Engineer: How does a nanobody grip a helical surface where exposed hydrophobic side chains sit among charges of both signs? That is the problem posed by this histidine phosphotransferase from Desulfuromonadia.

The target sequence: MDQTKQKRHTVSIDPELMDIVPTFLEYRWQDVASLQDALAHEDPCLIRKIAHNLRGAGKSFGFGAVTGIGMRLERAALTGNWSRISKFIDLLIEYLERVQPVSGR

The starting nanobody: ELQLVESGGGLVQAGGSLTVSCAASGRTESIYLMGWSRQAPGKERELVAVITSLGVTYYADTVKGRFTISRDNAKNTLYLQMNSLKPEDTAMYYCAARGSSGDARAYWGQGTQVTVSG

Backbone model:
Amino acid sequence: MDQTKQKRHTVSIDPELMDIVPTFLEYRWQDVASLQDALAHEDPCLIRKIAHNLRGAGKSFGFGAVTGIGMRLERAALTGNWSRISKFIDLLIEYLERVQPVSGR
Amino acid sequence: ELQLVESGGGLVQAGGSLTVSCAASGRTESIYLMGWSRQAPGKERELVAVITSLGVTYYADTVKGRFTISRDNAKNTLYLQMNSLKPEDTAMYYCAARGSSGDARAYWGQGTQVTVSG
Repeated sequence: MDQTKQKRHTVSIDPELMDIVPTFLEYRWQDVASLQDALAHEDPCLIRKIAHNLRGAGKSFGFGAVTGIGMRLERAALTGNWSRISKFIDLLIEYLERVQPVSGR
Repeated sequence: ELQLVESGGGLVQAGGSLTVSCAASGRTESIYLMGWSRQAPGKERELVAVITSLGVTYYADTVKGRFTISRDNAKNTLYLQMNSLKPEDTAMYYCAARGSSGDARAYWGQGTQVTVSG
């Protein structure tokens, strides 16, 4: 992992939640796949629903970047801005590839 | 202040089922994650299951497929339905609630004992 030249995204997570963080991240990858499908079908209602779930997931586990990306996706879906939706999906992918959860405290 | 009170623990036969409950009172509108952890004698406390405010559930591998976490928002009550119970599930079961990201300390209940015989 340290062999990449790109910066990691460290996030401090409640130690009690660390055991389920891999499952949490797996669900976020499922969200990526669902967003890509919704984008391909130009379905802004589904994108808004997924984005709303991303916001809640980020808040629940302390993944602030996930919350922020969810907010941007929700806004872009309201305006039907497919170019922005695509860019924010890419941002989510890049984040998930580089996120490094660490036990807080 | 937020308060959590667990109930429903007891003695149950191996292979049986039990539901434990956690009633939340006080300031509940800022809770984003609720869950169950358990501690058996001589062991460290371990996470069992959590549920988000939007109903997304996460389970420890040891209970996946046997336990179901759920939440009744109208009653501010958290449930854990435990099926196919094993002696290894014997523990004190604790309810926990967490607020929004970054600054939330978990609020813990006092626990309810679940004992699985056989």

Analyst: It has to cover the nonpolar surface while accommodating those charges. Every structure and outcome here is a computer prediction, with no lab measurement behind it. Numbering runs sequentially along each chain, not by an antibody scheme, and each trial is compared with the baseline, the best design so far.

Engineer: The first trial pairs Thr57Met and Tyr58Phe in the binder's CDR2 loop. Thr57 grazes target Tyr27, while Tyr58 lies against target Ile20, Thr23, Phe24, Tyr27 and Phe61 and hydrogen-bonds to Arg28. Is the predicted effect on affinity positive, negative, or null?

Analyst: Strongly negative. No reliable binding arrangement emerges. Losing the tyrosine hydroxyl may matter, but the two mutations aren't separated.

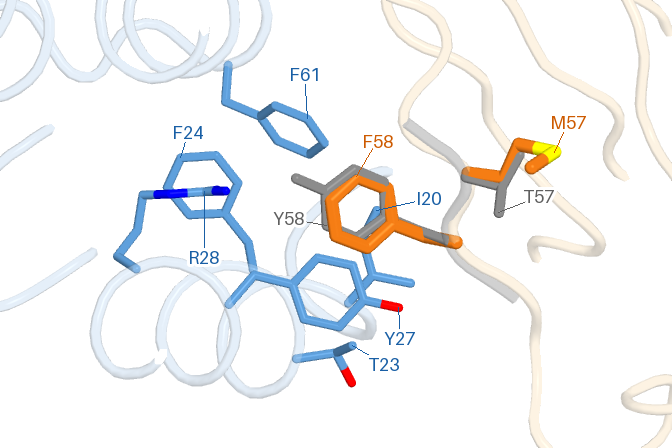
Tyr58Phe and Thr57Met near target Phe24, Tyr27 and Arg28, with old side chains gray, new ones orange and target residues blue. The close-ups each come from a single predicted structure, whose polar contacts are dashed; the text goes by what most predictions agree on, which may be fewer bonds.

Engineer: Tyr32Pro in CDR1 comes with Ser101Gly in CDR3. Tyr32 rests on target Lys59 and Ser60, with a backbone hydrogen bond to Ser60, and Ser101 skims target Lys59 and Gly62. Quick sanity check on the prediction: gain, loss, or wash?

Analyst: A large loss, with the binder's placement uncertain. Proline restricts a backbone and glycine loosens it, so either could disturb its loop.

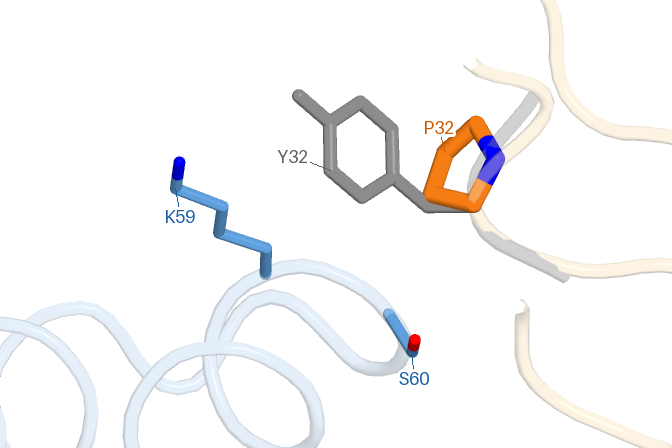
Tyr32Pro, laid onto the earlier design's pose, beside target Lys59 and Ser60.

Engineer: In CDR3, Arg98 forms a salt bridge with target Asp14 and touches Leu17, while Ser100 brushes target Lys59. How's predicted binding affected by Arg98Ala with Ser100Asp?

Analyst: Very negatively, and the complex can't be modelled with confidence. Removing a long cation while adding an acid may suit this acidic edge poorly.

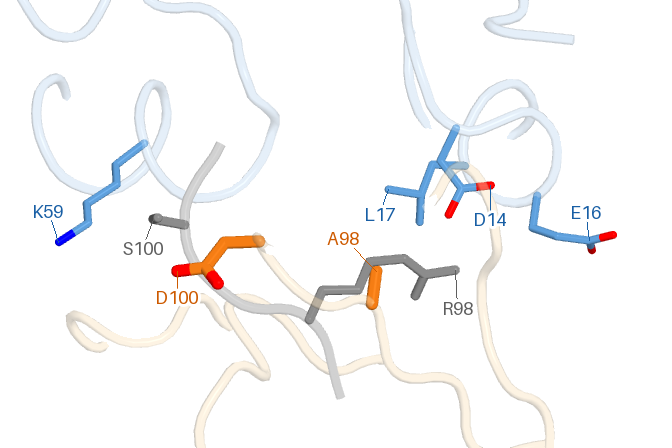
Arg98Ala and Ser100Asp with target Asp14, Glu16, Leu17 and Lys59.

Engineer: Glu29 in CDR1 has no consistent target partner, and Thr52 in CDR2 sits against target Ser60. Is Glu29Ser with Thr52Glu neutral as far as modelled binding goes?

Analyst: No, it's highly beneficial, and both enter the baseline. Glu52 lightly touches target Arg28, Asn53, Ala57 and Phe61. Binder Tyr32 trades its Lys59 contact and Ser60 bond for target Gly56, Ala57 and a hydrogen bond to Asn53, while binder Leu33 leaves target Leu17. An acid near Arg28 plausibly helps, though such light contacts hardly explain the size of the gain.

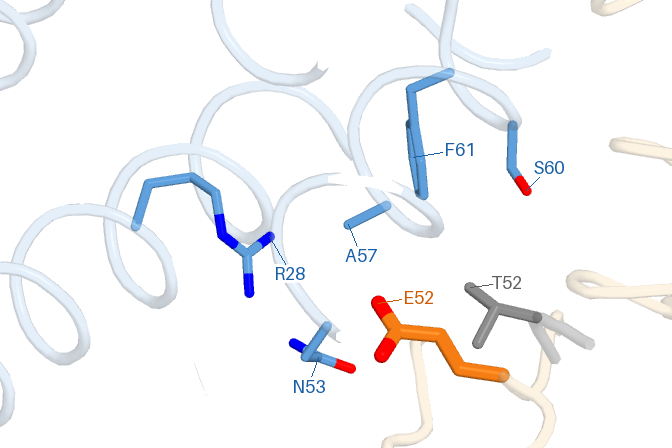
Thr52Glu among target Arg28, Asn53, Ala57, Ser60 and Phe61.

Engineer: Tyr32Arg and Glu52Thr replace those two binder residues near target Asn53 and Ala57. Is the expected effect on affinity positive, negative, or null?

Analyst: Strongly negative. The binder docks differently: Arg32 pairs with target Glu97 but approaches the target's own Arg98, a like charge. Thr52 meets target Trp29 and hydrogen-bonds to Glu97. The move suggests that the original fit has lost its support.

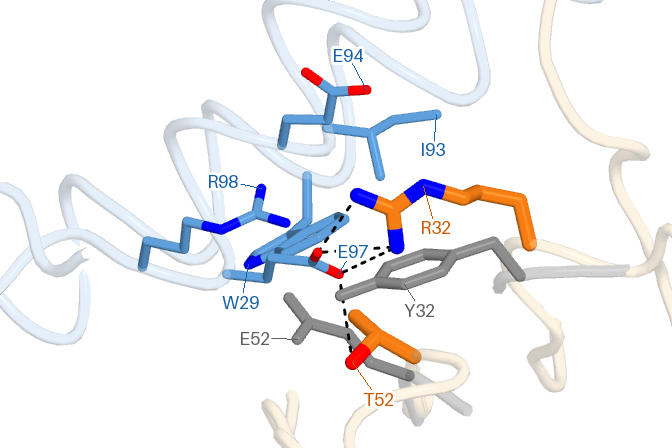
Tyr32Arg and Glu52Thr, with the old binder laid onto the new pose, near target Trp29, Glu97 and Arg98.

Engineer: Quick check on Glu52Thr alone, removing the acid near target Arg28: predicted gain, loss, or wash?

Analyst: A large loss, with no dependable docking. Ser29 is still present, so this points to Glu52 as the key to the earlier gain, perhaps through its charge or reach.

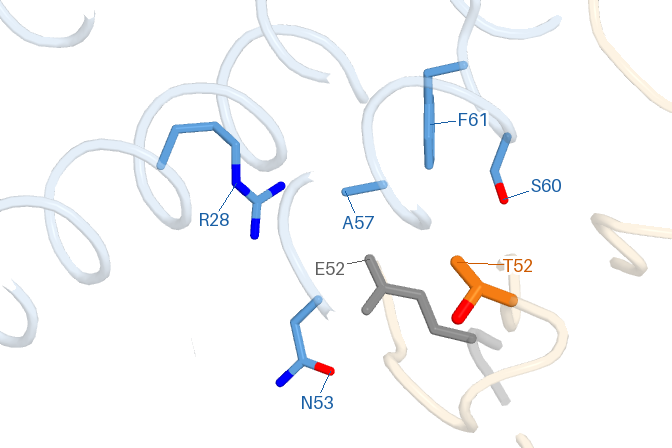
Glu52Thr with target Arg28, Asn53, Ala57, Ser60 and Phe61.

Engineer: How's computed binding affected by Arg98Tyr, which replaces the binder's contact with target Asp14 and Leu17?

Analyst: It isn't, really, so the baseline keeps Arg98. Tyr98 lies against both residues and hydrogen-bonds to target Glu16, while binder Tyr32 and Leu33 regain contacts they had at the start. The salt bridge seems replaceable when another large side chain supplies packing and a polar contact.

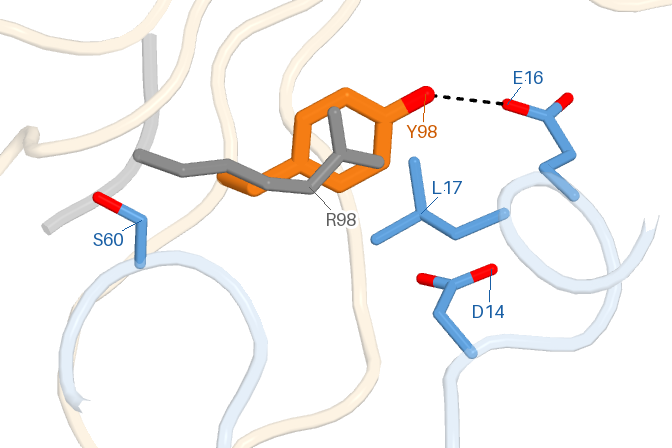
Arg98Tyr beside target Asp14, Glu16, Leu17 and Ser60.

Engineer: Binder Tyr32 meets target Asn53, Gly56 and Ala57, and binder Tyr58 covers the hydrophobic patch around target Phe24. Is Tyr32Leu with Tyr58Trp predicted to be neutral?

Analyst: No, it's severely detrimental, leaving no trustworthy pose. Leucine can't make the tyrosine's side-chain hydrogen bond, and tryptophan may crowd the patch. Either could be responsible.

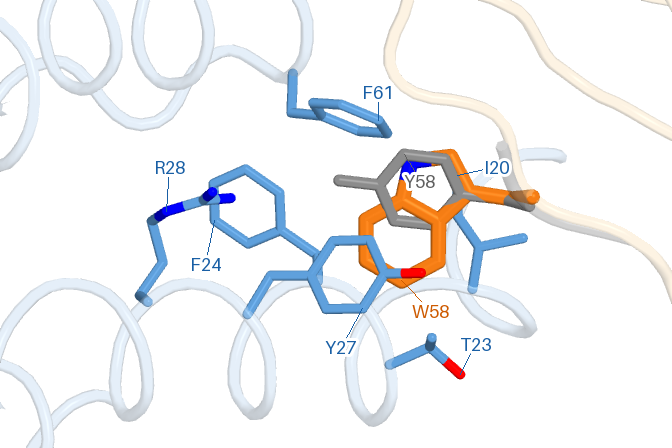
Tyr58Trp against target Ile20, Thr23, Phe24, Tyr27 and Phe61.

Engineer: Tyr58Arg alone changes the ring covering that patch. Is its modelled effect on affinity positive, negative, or null?

Analyst: Strongly negative, and the binder finds no clear placement. A flexible, charged side chain is probably a poor partner for so much nonpolar surface, particularly beside target Arg28.

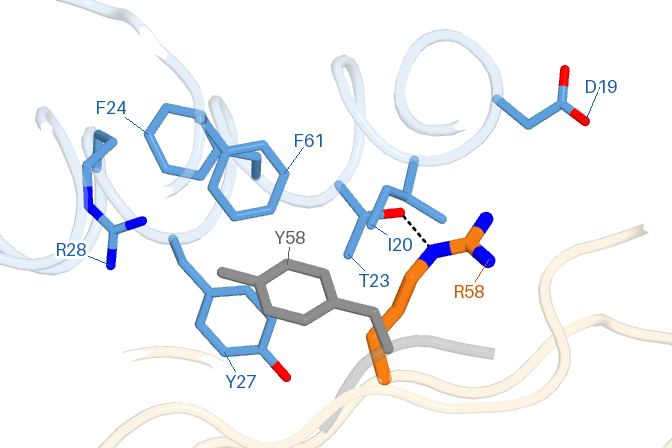
Tyr58Arg near target Asp19, Ile20, Phe24, Tyr27 and Arg28.

Engineer: Arg98Thr comes with Gly99Glu in CDR3. Arg98 holds target Asp14 and Leu17, and Gly99 just reaches target Lys59 and Ser60. Expected gain, loss, or wash?

Analyst: A large loss. Thr98 touches target Phe61 instead, and Glu99 makes backbone hydrogen bonding with target Ser60. Those contacts apparently can't offset the loss of arginine's reach, glycine's flexibility, or both.

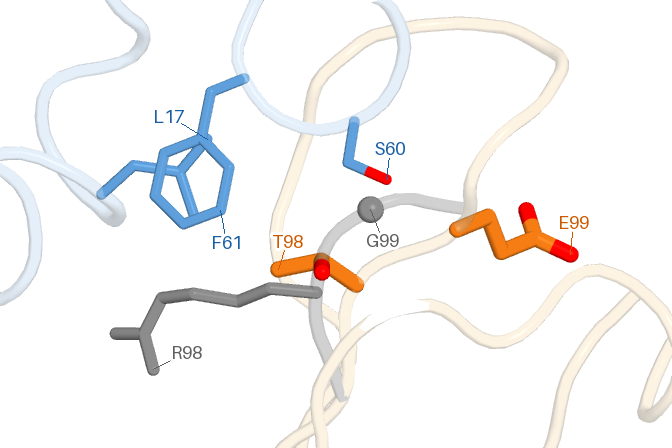
Arg98Thr and Gly99Glu, with the old binder laid onto the new pose, near target Leu17, Ser60 and Phe61.

Engineer: Leu33 in CDR1 nestles against target Ser60 and Phe61. How's predicted binding affected by Leu33Phe?

Analyst: Very negatively. Phe33 touches target Leu17 and Ser60 but not Phe61. The rigid ring may fit less well than branched leucine, although the contacts alone don't explain so steep a drop.

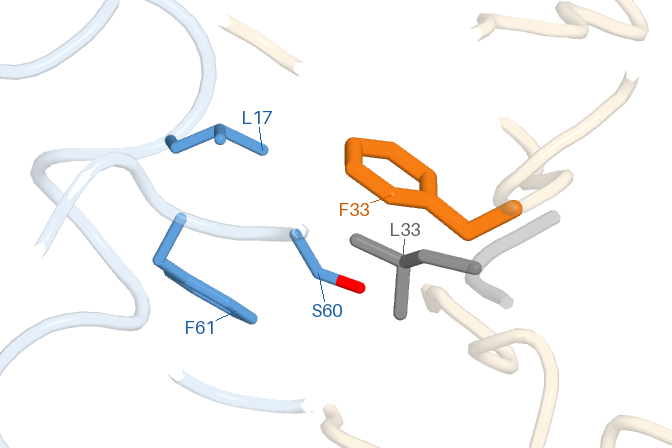
Leu33Phe beside target Leu17, Ser60 and Phe61.

Engineer: Leu33Phe with Tyr58Leu changes two binder residues that both touch target Phe61. Is that neutral for computed binding?

Analyst: No, it's severely detrimental, and the docking is unresolved. Leu33Phe does badly by itself, so this says little about Leu58.

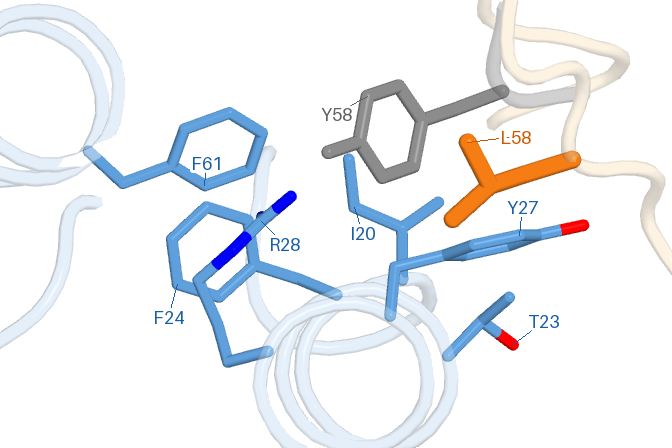
Tyr58Leu with target Ile20, Thr23, Phe24, Tyr27 and Phe61.

Engineer: Take Tyr32Phe with Thr57Lys. Tyr32 hydrogen-bonds to target Asn53 and lies over Gly56 and Ala57, while Thr57 has a backbone hydrogen bond to target Tyr27. Is the predicted effect positive, negative, or null?

Analyst: Positive, and both are carried forward. Phe32 rests on the same target residues without the hydrogen bond, and Lys57 keeps the backbone bond. Binder Ser101 gains a backbone hydrogen bond to target Lys59, while binder Leu47 leaves target Leu17. This trial alone can't say which mutation helps.

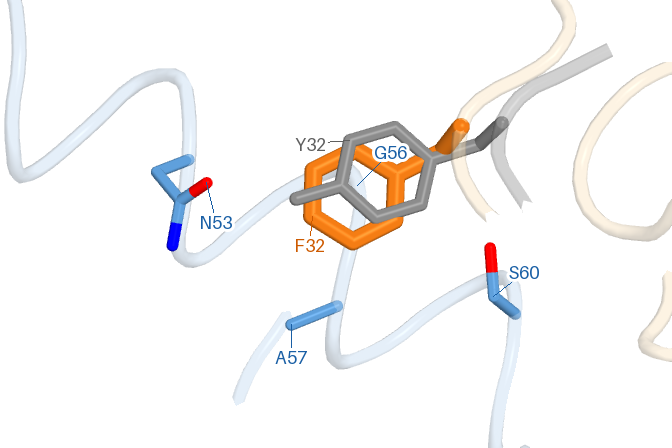
Tyr32Phe over target Asn53, Gly56, Ala57 and Ser60.

Engineer: Val56 in CDR2 leans on target Tyr27. Quick sanity check on Val56Phe: modelled gain, loss, or wash?

Analyst: A wash, so Val56 stays. Phe56 leans on the same tyrosine, which suggests there is room for bulk but little reward for it.

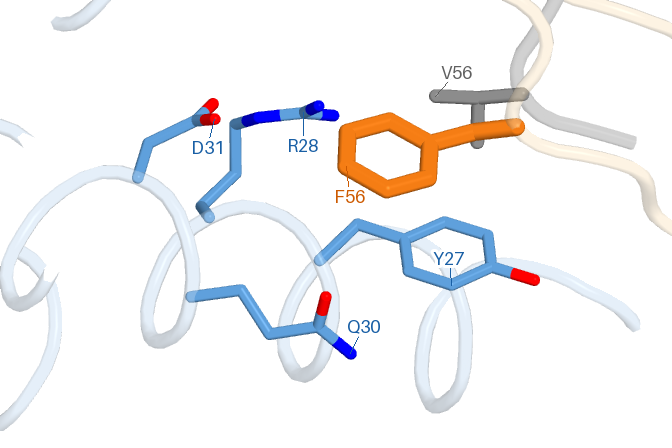
Val56Phe near target Tyr27, Arg28, Gln30 and Asp31.

Engineer: Binder Phe32 covers target Asn53, Gly56 and Ala57, and Lys57 has that backbone bond to target Tyr27. How's expected binding affected by Phe32Lys with Lys57Ile?

Analyst: Negatively. Ile57 keeps the bond, but Lys32 only grazes target Ser60. Despite some new packing elsewhere, binder Ser37, Glu52 and Leu54 lose their respective links to target Glu16, Arg28 and Asn53. Losing the ring may hurt, as may losing Lys57.

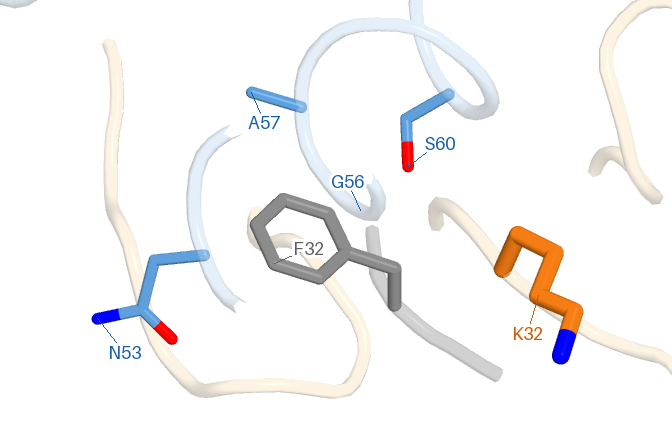
Phe32Lys with target Asn53, Gly56, Ala57 and Ser60.

Engineer: Binder Tyr58 still spans target Ile20, Thr23, Phe24, Tyr27 and Phe61. Is Tyr58Leu by itself neutral for predicted binding?

Analyst: No, it's detrimental. Leu58 retains those contacts except Phe61. Hydrophobicity seems to do part of the job, with tyrosine's longer reach or its hydroxyl supplying more.

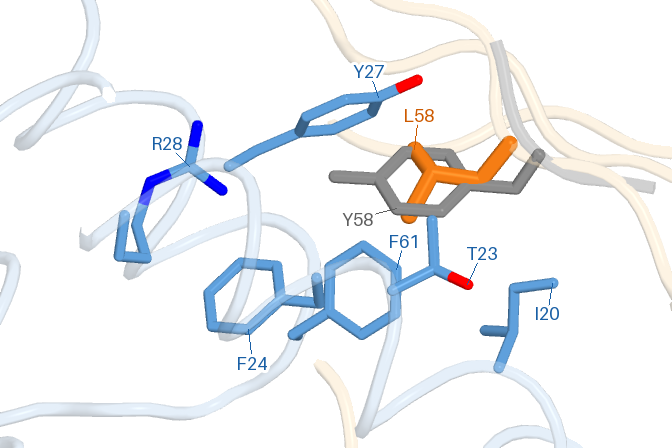
Tyr58Leu against target Ile20, Thr23, Phe24, Tyr27 and Phe61.

Engineer: Phe32Leu and Arg98Met replace the ring over target Gly56 and the arginine contacting target Asp14, Leu17 and Ser60. Computed gain, loss, or wash?

Analyst: A large loss. The pose shifts, leaving Leu32 on target Lys59 and Met98 on target Leu17. The Asp14 salt bridge goes, as does the one from binder Glu52 to target Arg28. The replacements may anchor the loops less well, but their shares are unknown.

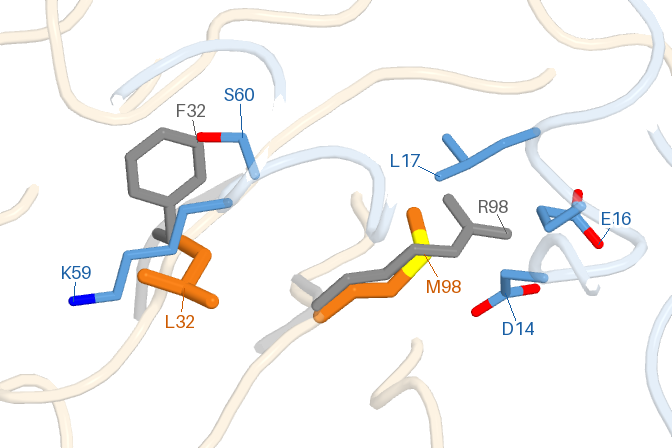
Arg98Met and Phe32Leu, with the old binder laid onto the new pose, near target Asp14, Leu17 and Lys59.

Engineer: Phe32Tyr adds a hydroxyl to the ring on target Asn53, Gly56 and Ala57. How's predicted binding affected?

Analyst: Positively, and it joins the baseline. Tyr32 settles on target Lys59 and Ser60, with a backbone hydrogen bond to Ser60. Binder Leu33 and Leu47 regain target Leu17, though Leu33 leaves target Phe61 and Glu52 loses its salt bridge. The benefit may come from this overall reseating. The result also differs from the earlier Tyr32 and Glu52 baseline only by Thr57Lys, so that mutation earns credit, although its unchanged backbone bond doesn't explain why.

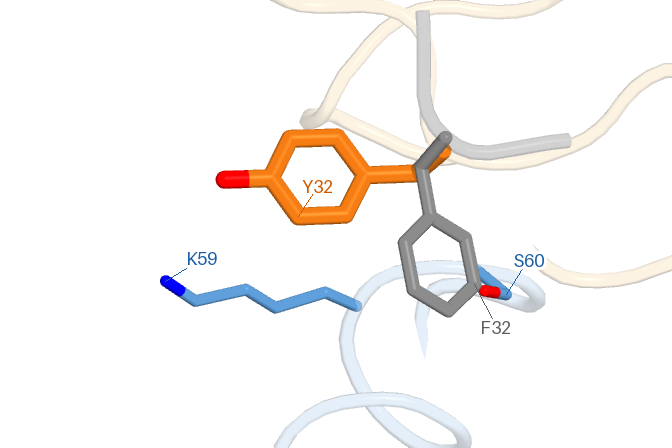
Phe32Tyr, with the old binder laid onto the new pose, beside target Lys59 and Ser60.

Engineer: Which design ranks best overall?

Analyst: That one, carrying Glu29Ser, Thr52Glu and Thr57Lys. It ranks far above the start, with a confidently predicted interface.

Its sequence: ELQLVESGGGLVQAGGSLTVSCAASGRTSSIYLMGWSRQAPGKERELVAVIESLGVKYYADTVKGRFTISRDNAKNTLYLQMNSLKPEDTAMYYCAARGSSGDARAYWGQGTQVTVSG

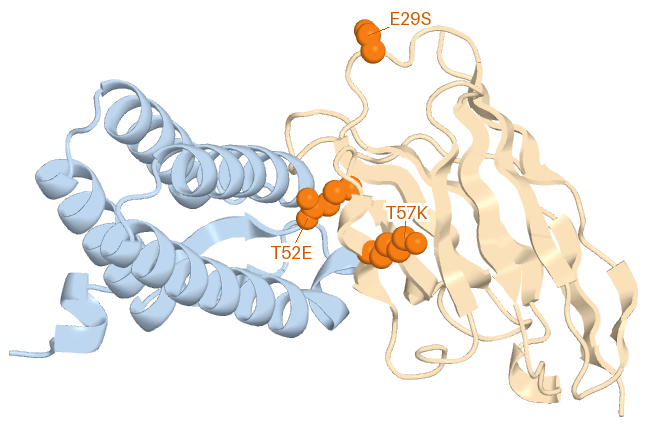
The whole final complex, with the target pale blue, the binder pale orange and side chains that differ from the start as orange spheres.

Engineer: So what does this target want from a binder?

Analyst: The predictions favor tyrosine at binder position 58, spread across the hydrophobic patch, another tyrosine at 32 by target Lys59 and Ser60, and leucine at 33. They strongly favor glutamate over threonine at 52, though in the best design it rests on target Ala57 and Ser60 without a salt bridge. Lysine is preferred to threonine at 57, and 56 accepts valine or phenylalanine.

At the acidic edge, they favor a large side chain with a polar end at binder position 98. Arginine pairs with target Asp14 and Glu16 in the best design, and tyrosine does about as well where it is tried. The binder's framework takes part too, with Ser37, Arg45 and Trp108 around target Glu16, and Leu47 on target Leu17 and Ile20.

The clearest things to avoid are arginine or leucine at 58, phenylalanine at 33 and threonine at 52. Nonaromatic residues at 32, and alanine, threonine or methionine at 98, also fare poorly in the predictions, but those are tried only alongside other mutations, so that advice is less certain.